Researcher: The target is an LXG domain-containing protein from Loigolactobacillus rennini: MTQIDLQRRYLQCVTFMITKLKMYVQGFRDYYQHYQALPTGKAADAERQALAVNFQRSLMNFKKLIHRFQALEVPVQYQQQHKLLVSLYQTYVTSLTTLAAALTDQKETASVEALQQRCQQSLVQIRTGLTTAYQLKQAF

The starting binder is a nanobody, numbered sequentially along its chain: EVQLVESGGGLVQAGESLRLSCAASGSISRNAVWGWYRQPPGKQREGVAAIARFDLTKYAESVKGRFAISKANAKNTVYLQMNSLRPEDTAVYYCKVTQRGTEYWGQGTQVTVSS

In silico complex, binder last:
């Protein structure tokens, strides 16, 4: 594969990751909001558990996507930024994993809300990195 | 308001090198994308190289491996190192900055490569 083909493919993959990140983030947010909106008490325990299972399943699929992104052949000029993006995704996955466990264990609302805030903070840096690569793709 | 001034153009022989500079006046966002474009005689303007935040770069196929874009943030300046120049690199070279949805262009600098 030529270096220009690799450049084009990599920028296309980063643009694809923008779309996928939006999709997964919306899914995680929807499961979390539905879970938090359920009434307290045992009557909703089965629905809470189903939402926690769905959150875990979505997280598993997201991890597979990140693994494929990490394994991309990367043009030399993008290698440092790619390593940064992968590490940012891994931080986000770690935060989501902690949140997923808290939902499964039915932790207190305040603890779960704090974990959700950490997940949101991790997203800001990922969004910045992806947007930068998208802007390059659009330049010409 | 941003103003861009290119410099470093000239007449050179094939195989030689030139370095273009583009200095910006005004405030440039760290999220800005700097670019070099060129318009060959009788042709449409085409992209040559771009550099974004984190020093991410992109090159046109025709210049990859020969040209290198870089920036000096402290000087508000972008550079284009052009090596192994060919007659088909003859063009007016333009600097562009894109930030906050607005494009700013320089006046252009002529590069002529004779055989």
């Amino acid at each position: 594969m030529t270096q220009i083909d690799l450049q084009r493919r990599y920028l296309q993959c980063v643009t694809f990751m923008i779309t996928k990140l939006k999709m997964y983030v919306q899914g995680f947010r929807d499961y979390y909001q539905h879970y938090q909106a359920l009434p307290t008490g045992k009557a909703a325990d089965a629905e809470r558990q189903a939402l926690a299972v769905n959150f875990q399943r979505s997280l598993m699929n997201f991890k597979k996507l990140i693994h494929r992104f990490q394994a991309l052949e990367v043009p030399v000029q993008y290698q440092q930024q790619h390593k940064l993006l992968v590490s940012l995704y891994q931080t986000y996955v770690t935060s989501l994993t902690t949140l997923a466990a808290a939902l499964t264990d039915q932790k207190e609302t305040a603890s779960v809300e704090a974990l959700q805030q950490r997940c949101q903070q991790s997203l800001v840096q990922i969004r910045t990195g992806l947007t930068t690569a998208y802007q390059l793709k659009q330049a010409f | 308001e941003v103003q861009l001034v290119e410099s470093g153009g000239g007449l050179v022989q094939a195989g030689e090198s030139l370095r273009l500079s583009c200095a910006a006046s005004g405030s440039i966002s760290r999220n800005a994308v700097w670019g070099w474009y060129r318009q060959p005689p009788g042709k449409q303007r085409e992209g040559v190289a771009a550099i974004a935040r984190f020093d991410l770069t992109k090159y046109a196929e025709s210049v990859k491996g020969r040209f290198a874009i870089s920036k000096a943030n402290a000087k508000n300046t972008v550079y284009l190192q052009m090596n192994s120049l060919r007659p088909e690199d003859t063009a007016v070279y333009y600097c562009k900055v894109t930030q906050r949805g607005t494009e700013y262009w320089g006046q252009g600098t002529q590069v002529t490569v004779s055989s």

All structures and binding outcomes here are computed predictions, with no measurement behind them.

What happens to predicted binding if we go with Leu56 to Phe? This binder leucine, in CDR2, rests against the target's Gln81 and Ala133.

Modeller: Predicted binding gets weaker, so the starting design remains the incumbent. No reliable pose emerges, which leaves no contacts to explain the loss.

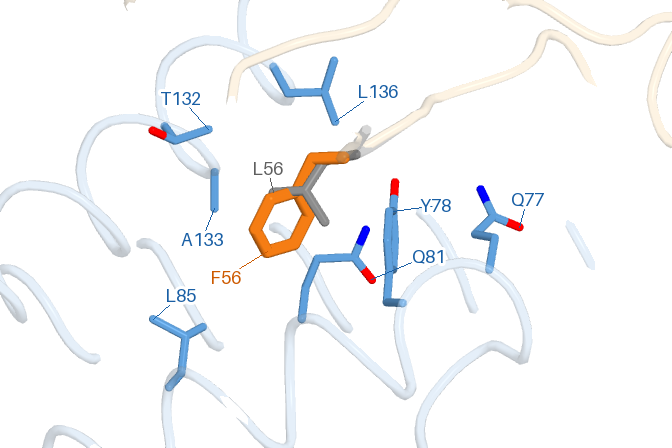
Leu56 to Phe near target Tyr78, Gln81 and Ala133, with the old side chain gray, the new one orange and target residues blue. Each close-up shows one of several predicted models, with close polar atoms joined by dashes; the text follows the consensus of the predictions, so the two can differ.

Researcher: Is binding enhanced by combining Ala50 to Lys, Leu56 to Phe and Lys58 to Ile in CDR2? Ala50 touches target Phe140. Lys58 lies against target Leu136 and Phe140 and hydrogen-bonds to the backbone of Lys137 and Phe140.

Modeller: No, it is predicted to be greatly diminished, and the binder's placement is uncertain. Isoleucine cannot make lysine's side-chain hydrogen bonds, and Lys50 may crowd target Phe140, but the blame can't be apportioned.

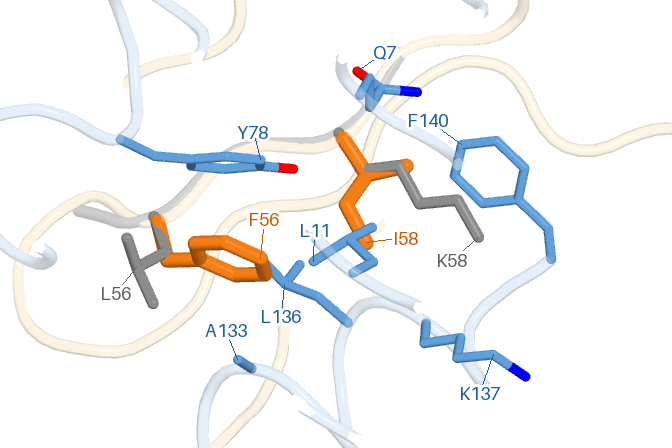
Leu56 to Phe and Lys58 to Ile, laid onto the earlier pose near target Tyr78, Leu136 and Phe140.

Researcher: Do Asn31 to Thr, Phe54 to Asn and Tyr59 to Met together compromise binding? Asn31 in CDR1 grazes target Gln135. In CDR2, Phe54 covers target Thr128, Gly129 and Thr132, while Tyr59 brushes Phe140.

Modeller: Yes, severely in the prediction, with no dependable pose. Losing the Phe54 ring is a plausible cause, though this design doesn't isolate it.

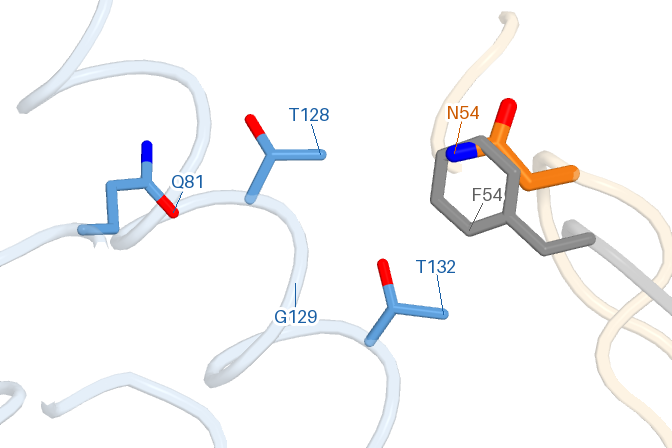
Phe54 to Asn beside target Thr128, Gly129 and Thr132.

Researcher: How would Leu56 to Ala change the interaction, given the leucine's contact with target Gln81 and Ala133?

Modeller: It is expected to weaken it. The model can't place this design confidently, but a methyl group is probably too short to bridge those two target residues.

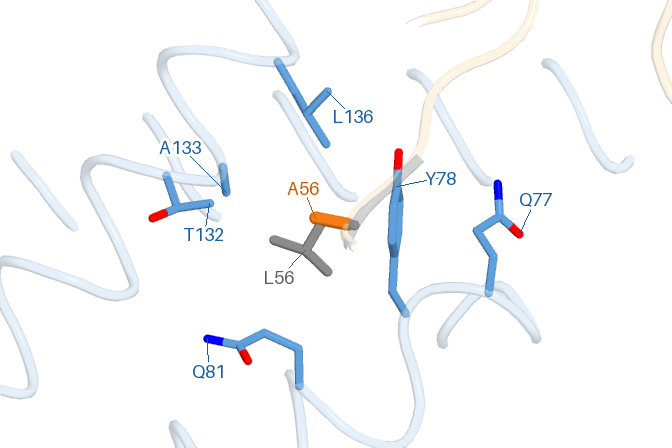
Leu56 to Ala, laid onto the earlier pose near target Gln81 and Ala133.

Researcher: True or false: Leu56 to Tyr, at that same spot by target Gln81 and Ala133, makes a weaker binder.

Modeller: False, it becomes a stronger binder in the prediction, and the new incumbent. Tyr56 keeps both contacts and adds target Tyr78, Thr132 and Leu136. The backbones of binder Phe54 and Thr57 also gain hydrogen bonds to target Gln81 and Gln77, respectively. Fuller packing probably helps. Since phenylalanine lost ground, the hydroxyl may suit a ring in this partly polar site, although no hydrogen bond from it is evident.

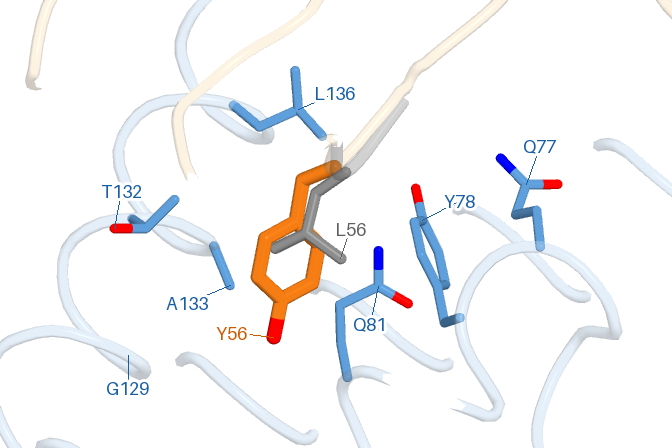
Leu56 to Tyr among target Tyr78, Gln81, Thr132, Ala133 and Leu136.

Researcher: Tighter or looser binding after Arg53 to Lys? In the incumbent, this CDR2 arginine only skims target Thr128 and Thr132.

Modeller: Much looser, by prediction. Yet Lys53 keeps the charge and packs against both threonines, and binder Phe54 gains contact with target Gly129. The contacts don't account for this loss.

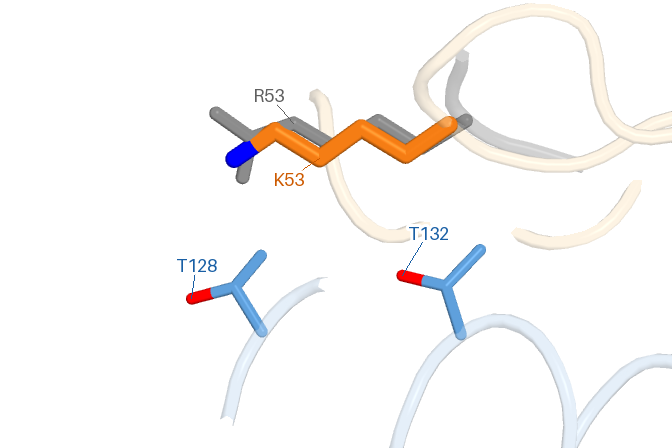
Arg53 to Lys beside target Thr128 and Thr132.

Researcher: What happens if we go with Phe54 to Ser? The ring sits on target Thr128 and Thr132, and its backbone hydrogen-bonds to Gln81.

Modeller: Predicted binding gets far weaker, and no convincing pose is found. A small polar side chain presumably can't replace a broad ring lying across the threonines of that helix.

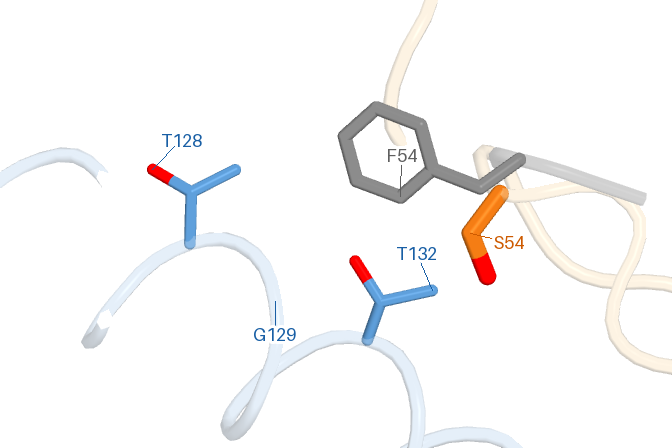
Phe54 to Ser, laid onto the earlier pose by target Thr128, Gly129 and Thr132.

Researcher: Is binding enhanced by Thr57 to Ser, Lys58 to Gly and Tyr59 to Leu? Thr57's backbone hydrogen-bonds to target Gln77 and Tyr78, and Tyr59's to Gln7. Lys58 now contacts target Gln7, Leu11, Leu136 and Phe140, retaining its hydrogen bonds.

Modeller: No, diminished in the model. The binder adopts another pose, where these residues merely graze the target around Ala46, Gln49 and Ala50. Removing the lysine may release an anchor, but its neighbours changed too.

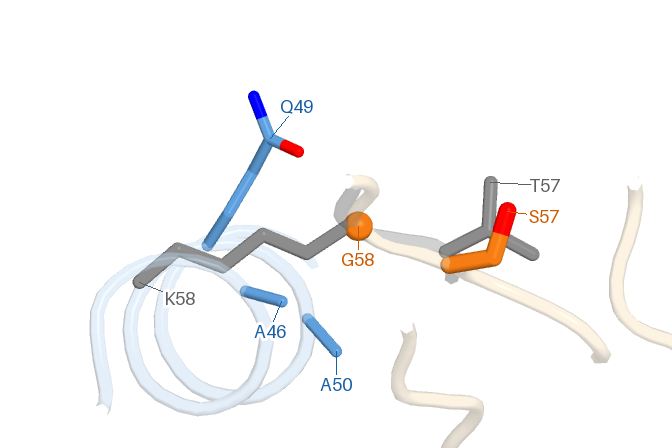
Lys58 to Gly and Thr57 to Ser near target Ala46, Gln49 and Ala50, with the old binder laid onto the new pose.

Researcher: Does Arg30 to Ser compromise binding relative to the incumbent? This CDR1 arginine has no consistent contact with the target.

Modeller: Yes, it is predicted to compromise it. Serine makes no lasting contact either, so the interface offers no explanation. An effect on loop shape or overall charge is possible.

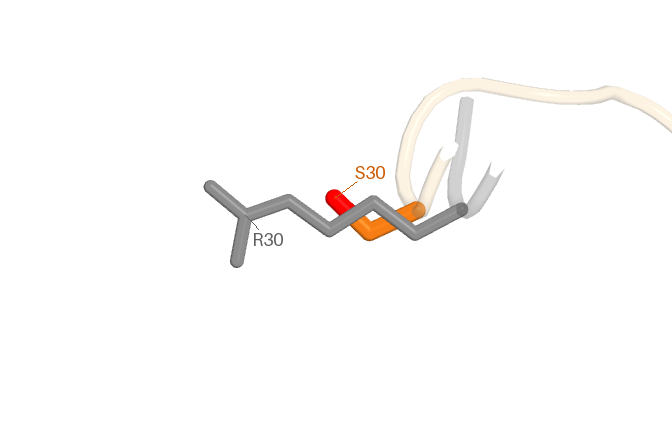
Arg30 to Ser, with no target residue close enough to be drawn.

Researcher: How would Phe54 to Leu change things, replacing the ring on target Thr128 and Thr132 with a branched chain?

Modeller: It would greatly weaken the modelled interaction. Leu54 keeps the backbone hydrogen bond to target Gln81 but loses the threonine packing, and binder Lys58 loses contact with target Gln7. Hydrophobicity alone seems insufficient without the ring's reach and flat face.

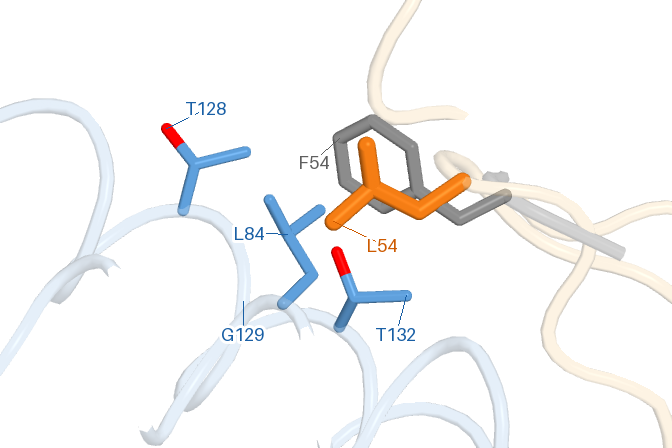
Phe54 to Leu near target Leu84, Thr128 and Thr132.

Researcher: True or false: Tyr56 to Ile, Thr57 to Ile and Lys58 to Arg together make a weaker binder. Tyr56 fills the site around target Tyr78 and Leu136, Thr57's backbone bonds to Gln77 and Tyr78, and Lys58 reaches from Gln7 to Phe140.

Modeller: True, it is predicted to become much weaker. The pose shifts, with Ile56 against target Gln80, Gln81, Leu84 and Ala133, and Ile57 making no steady contact. Arg58 touches target Gln135 and hydrogen-bonds to the backbone of Thr132 and Ala133. These contacts apparently don't replace the original arrangement, though no single mutation can be blamed.

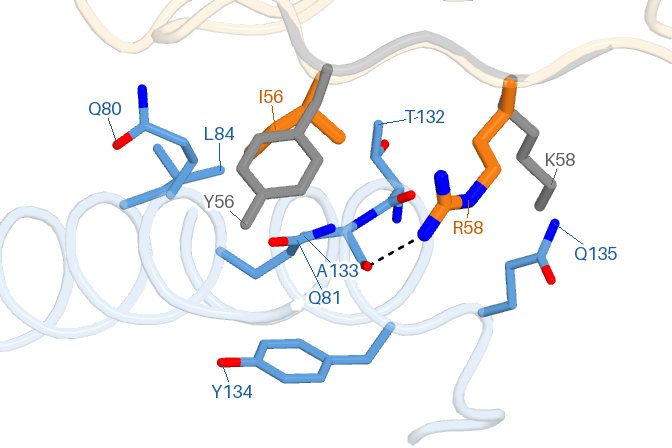
Lys58 to Arg and Tyr56 to Ile near target Gln81, Thr132 and Gln135, with the old binder laid onto the new pose.

Researcher: Tighter or looser after Asp55 to Asn, Tyr56 to Met and Arg100 to Gly? Asp55 in CDR2 brushes target Gln81, and Tyr56 contacts Tyr78, Gln81, Thr132, Ala133 and Leu136. Arg100 in CDR3 has no steady target contact.

Modeller: Tighter, by prediction, so all three carry forward in the new incumbent. Met56 retains the tyrosine's partners except target Thr132, while Asn55 and Gly100 make no lasting contact. Binder Lys58 gains a hydrogen bond to target Leu136's backbone. Binder Phe54 trades its hydrogen bond to target Gln81 for packing, and binder Thr57 and Lys64 lose theirs to target Gln77. Flexible methionine may fit the site well, but the credit could lie with any of these mutations.

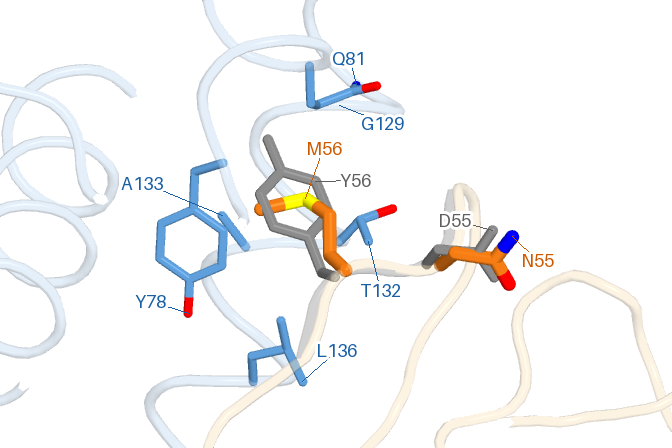
Tyr56 to Met and Asp55 to Asn near target Tyr78, Gln81, Ala133 and Leu136.

Researcher: What happens if we go with Phe54 to Thr, now that the ring touches target Gln81, Thr128 and Thr132?

Modeller: Computed binding gets much weaker. Thr54 only grazes target Gln81 and Thr132, probably because it is too short to span the patch.

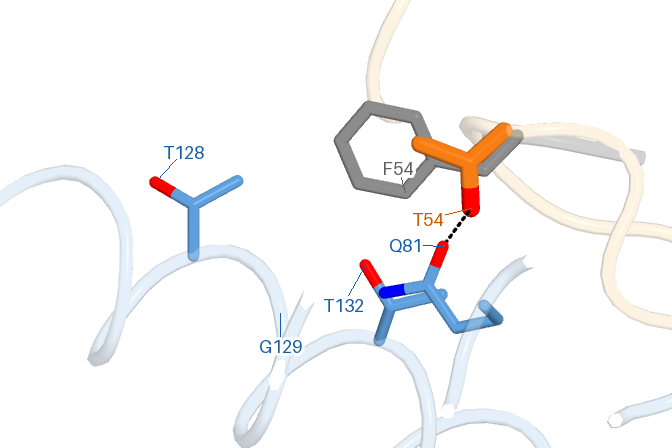
Phe54 to Thr near target Gln81, Thr128 and Thr132.

Researcher: Is binding enhanced by Phe54 to Leu, Thr57 to Tyr and Tyr59 to Asn? Phe54 covers that same patch, while the backbones of Thr57 and Tyr59 bond to target Tyr78 and Gln7, respectively.

Modeller: No, sharply diminished in the prediction. Both backbone bonds survive and Tyr57 adds contact with target Gln77, but Leu54 just brushes target Gln81 and Leu84. Binder Tyr37 loses its packing on target Phe140, as does binder Lys58 on target Leu11. Leu54 is a likely contributor, having been costly on its own.

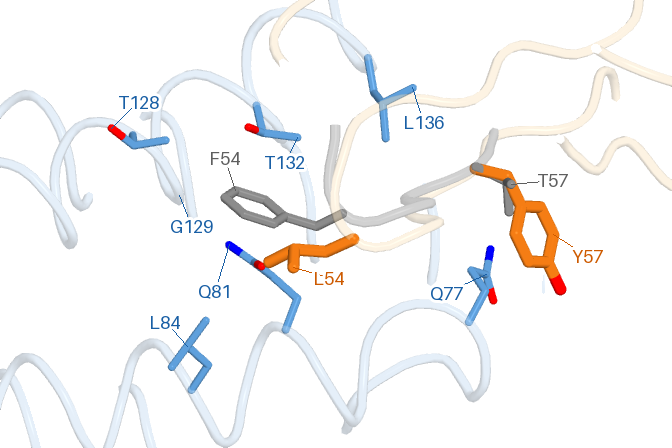
Thr57 to Tyr and Phe54 to Leu near target Gln77, Gln81 and Leu84.

Researcher: Do Phe54 to Tyr, Met56 to Leu and Thr98 to Asn compromise binding? Phe54 rests on target Gln81, Thr128 and Thr132, and Met56 on Tyr78, Gln81, Ala133 and Leu136. Thr98 in CDR3 has no steady contact.

Modeller: Yes, they are predicted to. Tyr54 packs against target Leu84, Thr128, Gly129 and Thr132 and, like binder Arg53, gains a hydrogen bond to target Gln125. Leu56 meets target Gln80, Leu84, Thr132 and Ala133, while Asn98 stays uninvolved. Binder Thr57's backbone bond switches from target Tyr78 to Gln80, and binder Lys58 loses target Gln7 and Leu11. The loop seems to slide, giving up more than it gains.

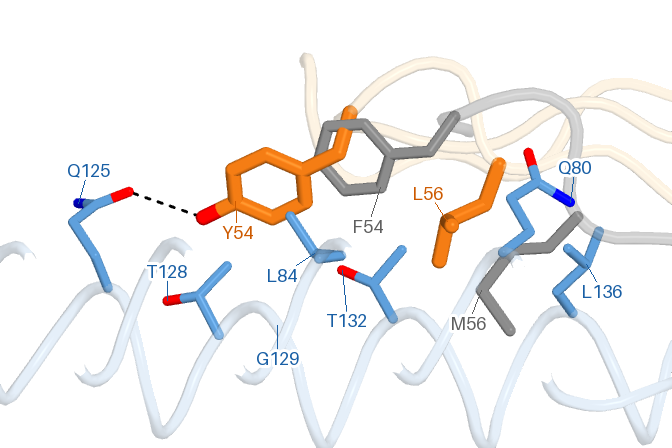
Met56 to Leu and Phe54 to Tyr near target Gln80, Leu84, Gln125 and Thr132.

Researcher: How would Ala52 to Ser change the interaction? This CDR2 alanine sits against target Leu136.

Modeller: It is expected to weaken it greatly, with no trustworthy pose. A hydroxyl pressed against leucine might lose its water without finding a hydrogen-bond partner.

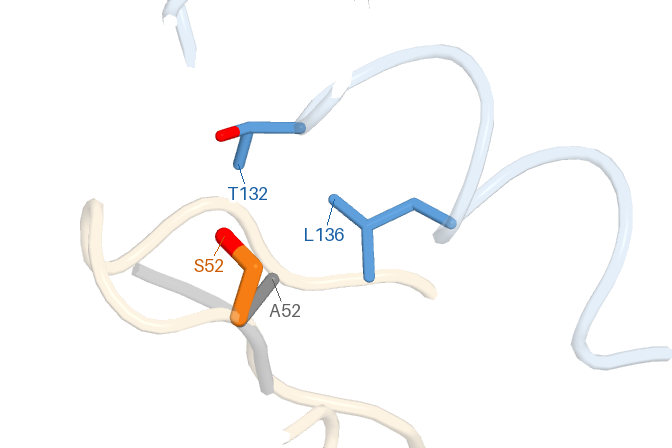
Ala52 to Ser, laid onto the earlier pose by target Thr132 and Leu136.

Researcher: True or false: Ala50 to Trp, Phe54 to Tyr and Thr57 to Val make a weaker binder. Ala50 touches target Phe140, Phe54 covers Gln81 and the two threonines, and Thr57's backbone bonds to Tyr78.

Modeller: True, predicted binding becomes far weaker and the pose is unresolved. Tryptophan may leave too little room for target Phe140, although the other mutations could contribute.

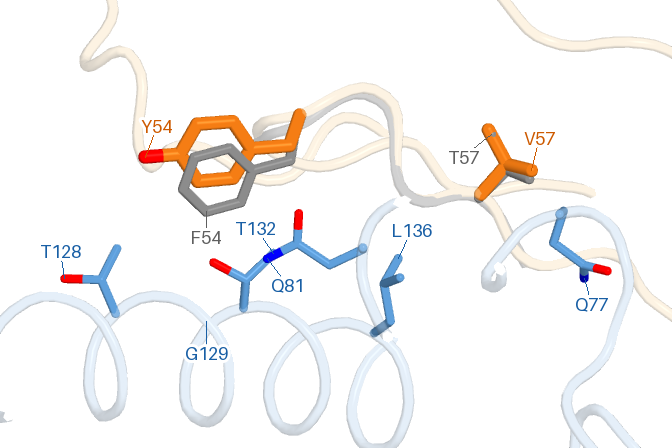
Phe54 to Tyr and Thr57 to Val, laid onto the earlier pose near target Gln77, Gln81 and Thr132.

Researcher: Which design is best overall?

Modeller: The one carrying Asp55 to Asn, Leu56 to Met by way of tyrosine, and Arg100 to Gly. It has a confidently modelled interface and is predicted to bind far better than the start: EVQLVESGGGLVQAGESLRLSCAASGSISRNAVWGWYRQPPGKQREGVAAIARFNMTKYAESVKGRFAISKANAKNTVYLQMNSLRPEDTAVYYCKVTQGGTEYWGQGTQVTVSS

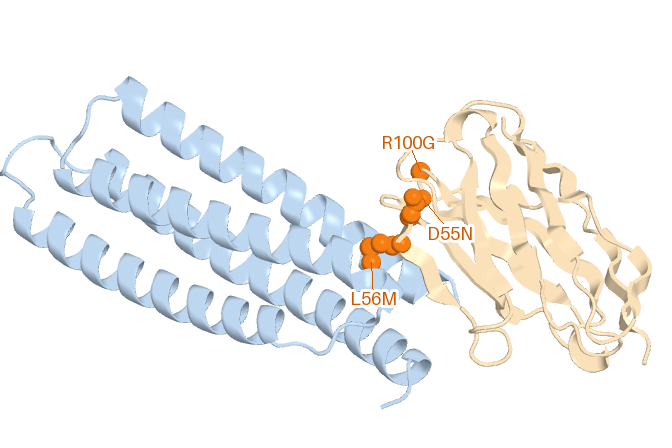
The whole final complex, with the target pale blue, the binder pale orange and side chains that differ from the start as orange spheres.

Researcher: What does this target want from a binder?

Modeller: The predictions favor an interface carried mainly by CDR2. They prefer phenylalanine at binder position 54, across target Gln81, Thr128 and Thr132. Position 56 does best reaching target Tyr78, Gln81, Ala133 and Leu136, with tyrosine or, alongside Asn55 and Gly100, methionine.

Binder Lys58 appears to be an anchor, its long chain packing against the target and its amine bonding to the backbone near the C terminus, though it never changes alone. Small nonpolar alanines at binder positions 50 and 52 suit target Phe140 and Leu136. The backbones of binder 57 and 59 bond to target Tyr78 and Gln7, while framework Tyr37 holds target Ala139 and Phe140.

The predictions disfavor smaller or nonaromatic residues at binder position 54, alanine or phenylalanine at 56, serine at 52 and, less certainly, bulk at 50. They also favor keeping binder Arg30 and Arg53, for reasons the contacts don't reveal.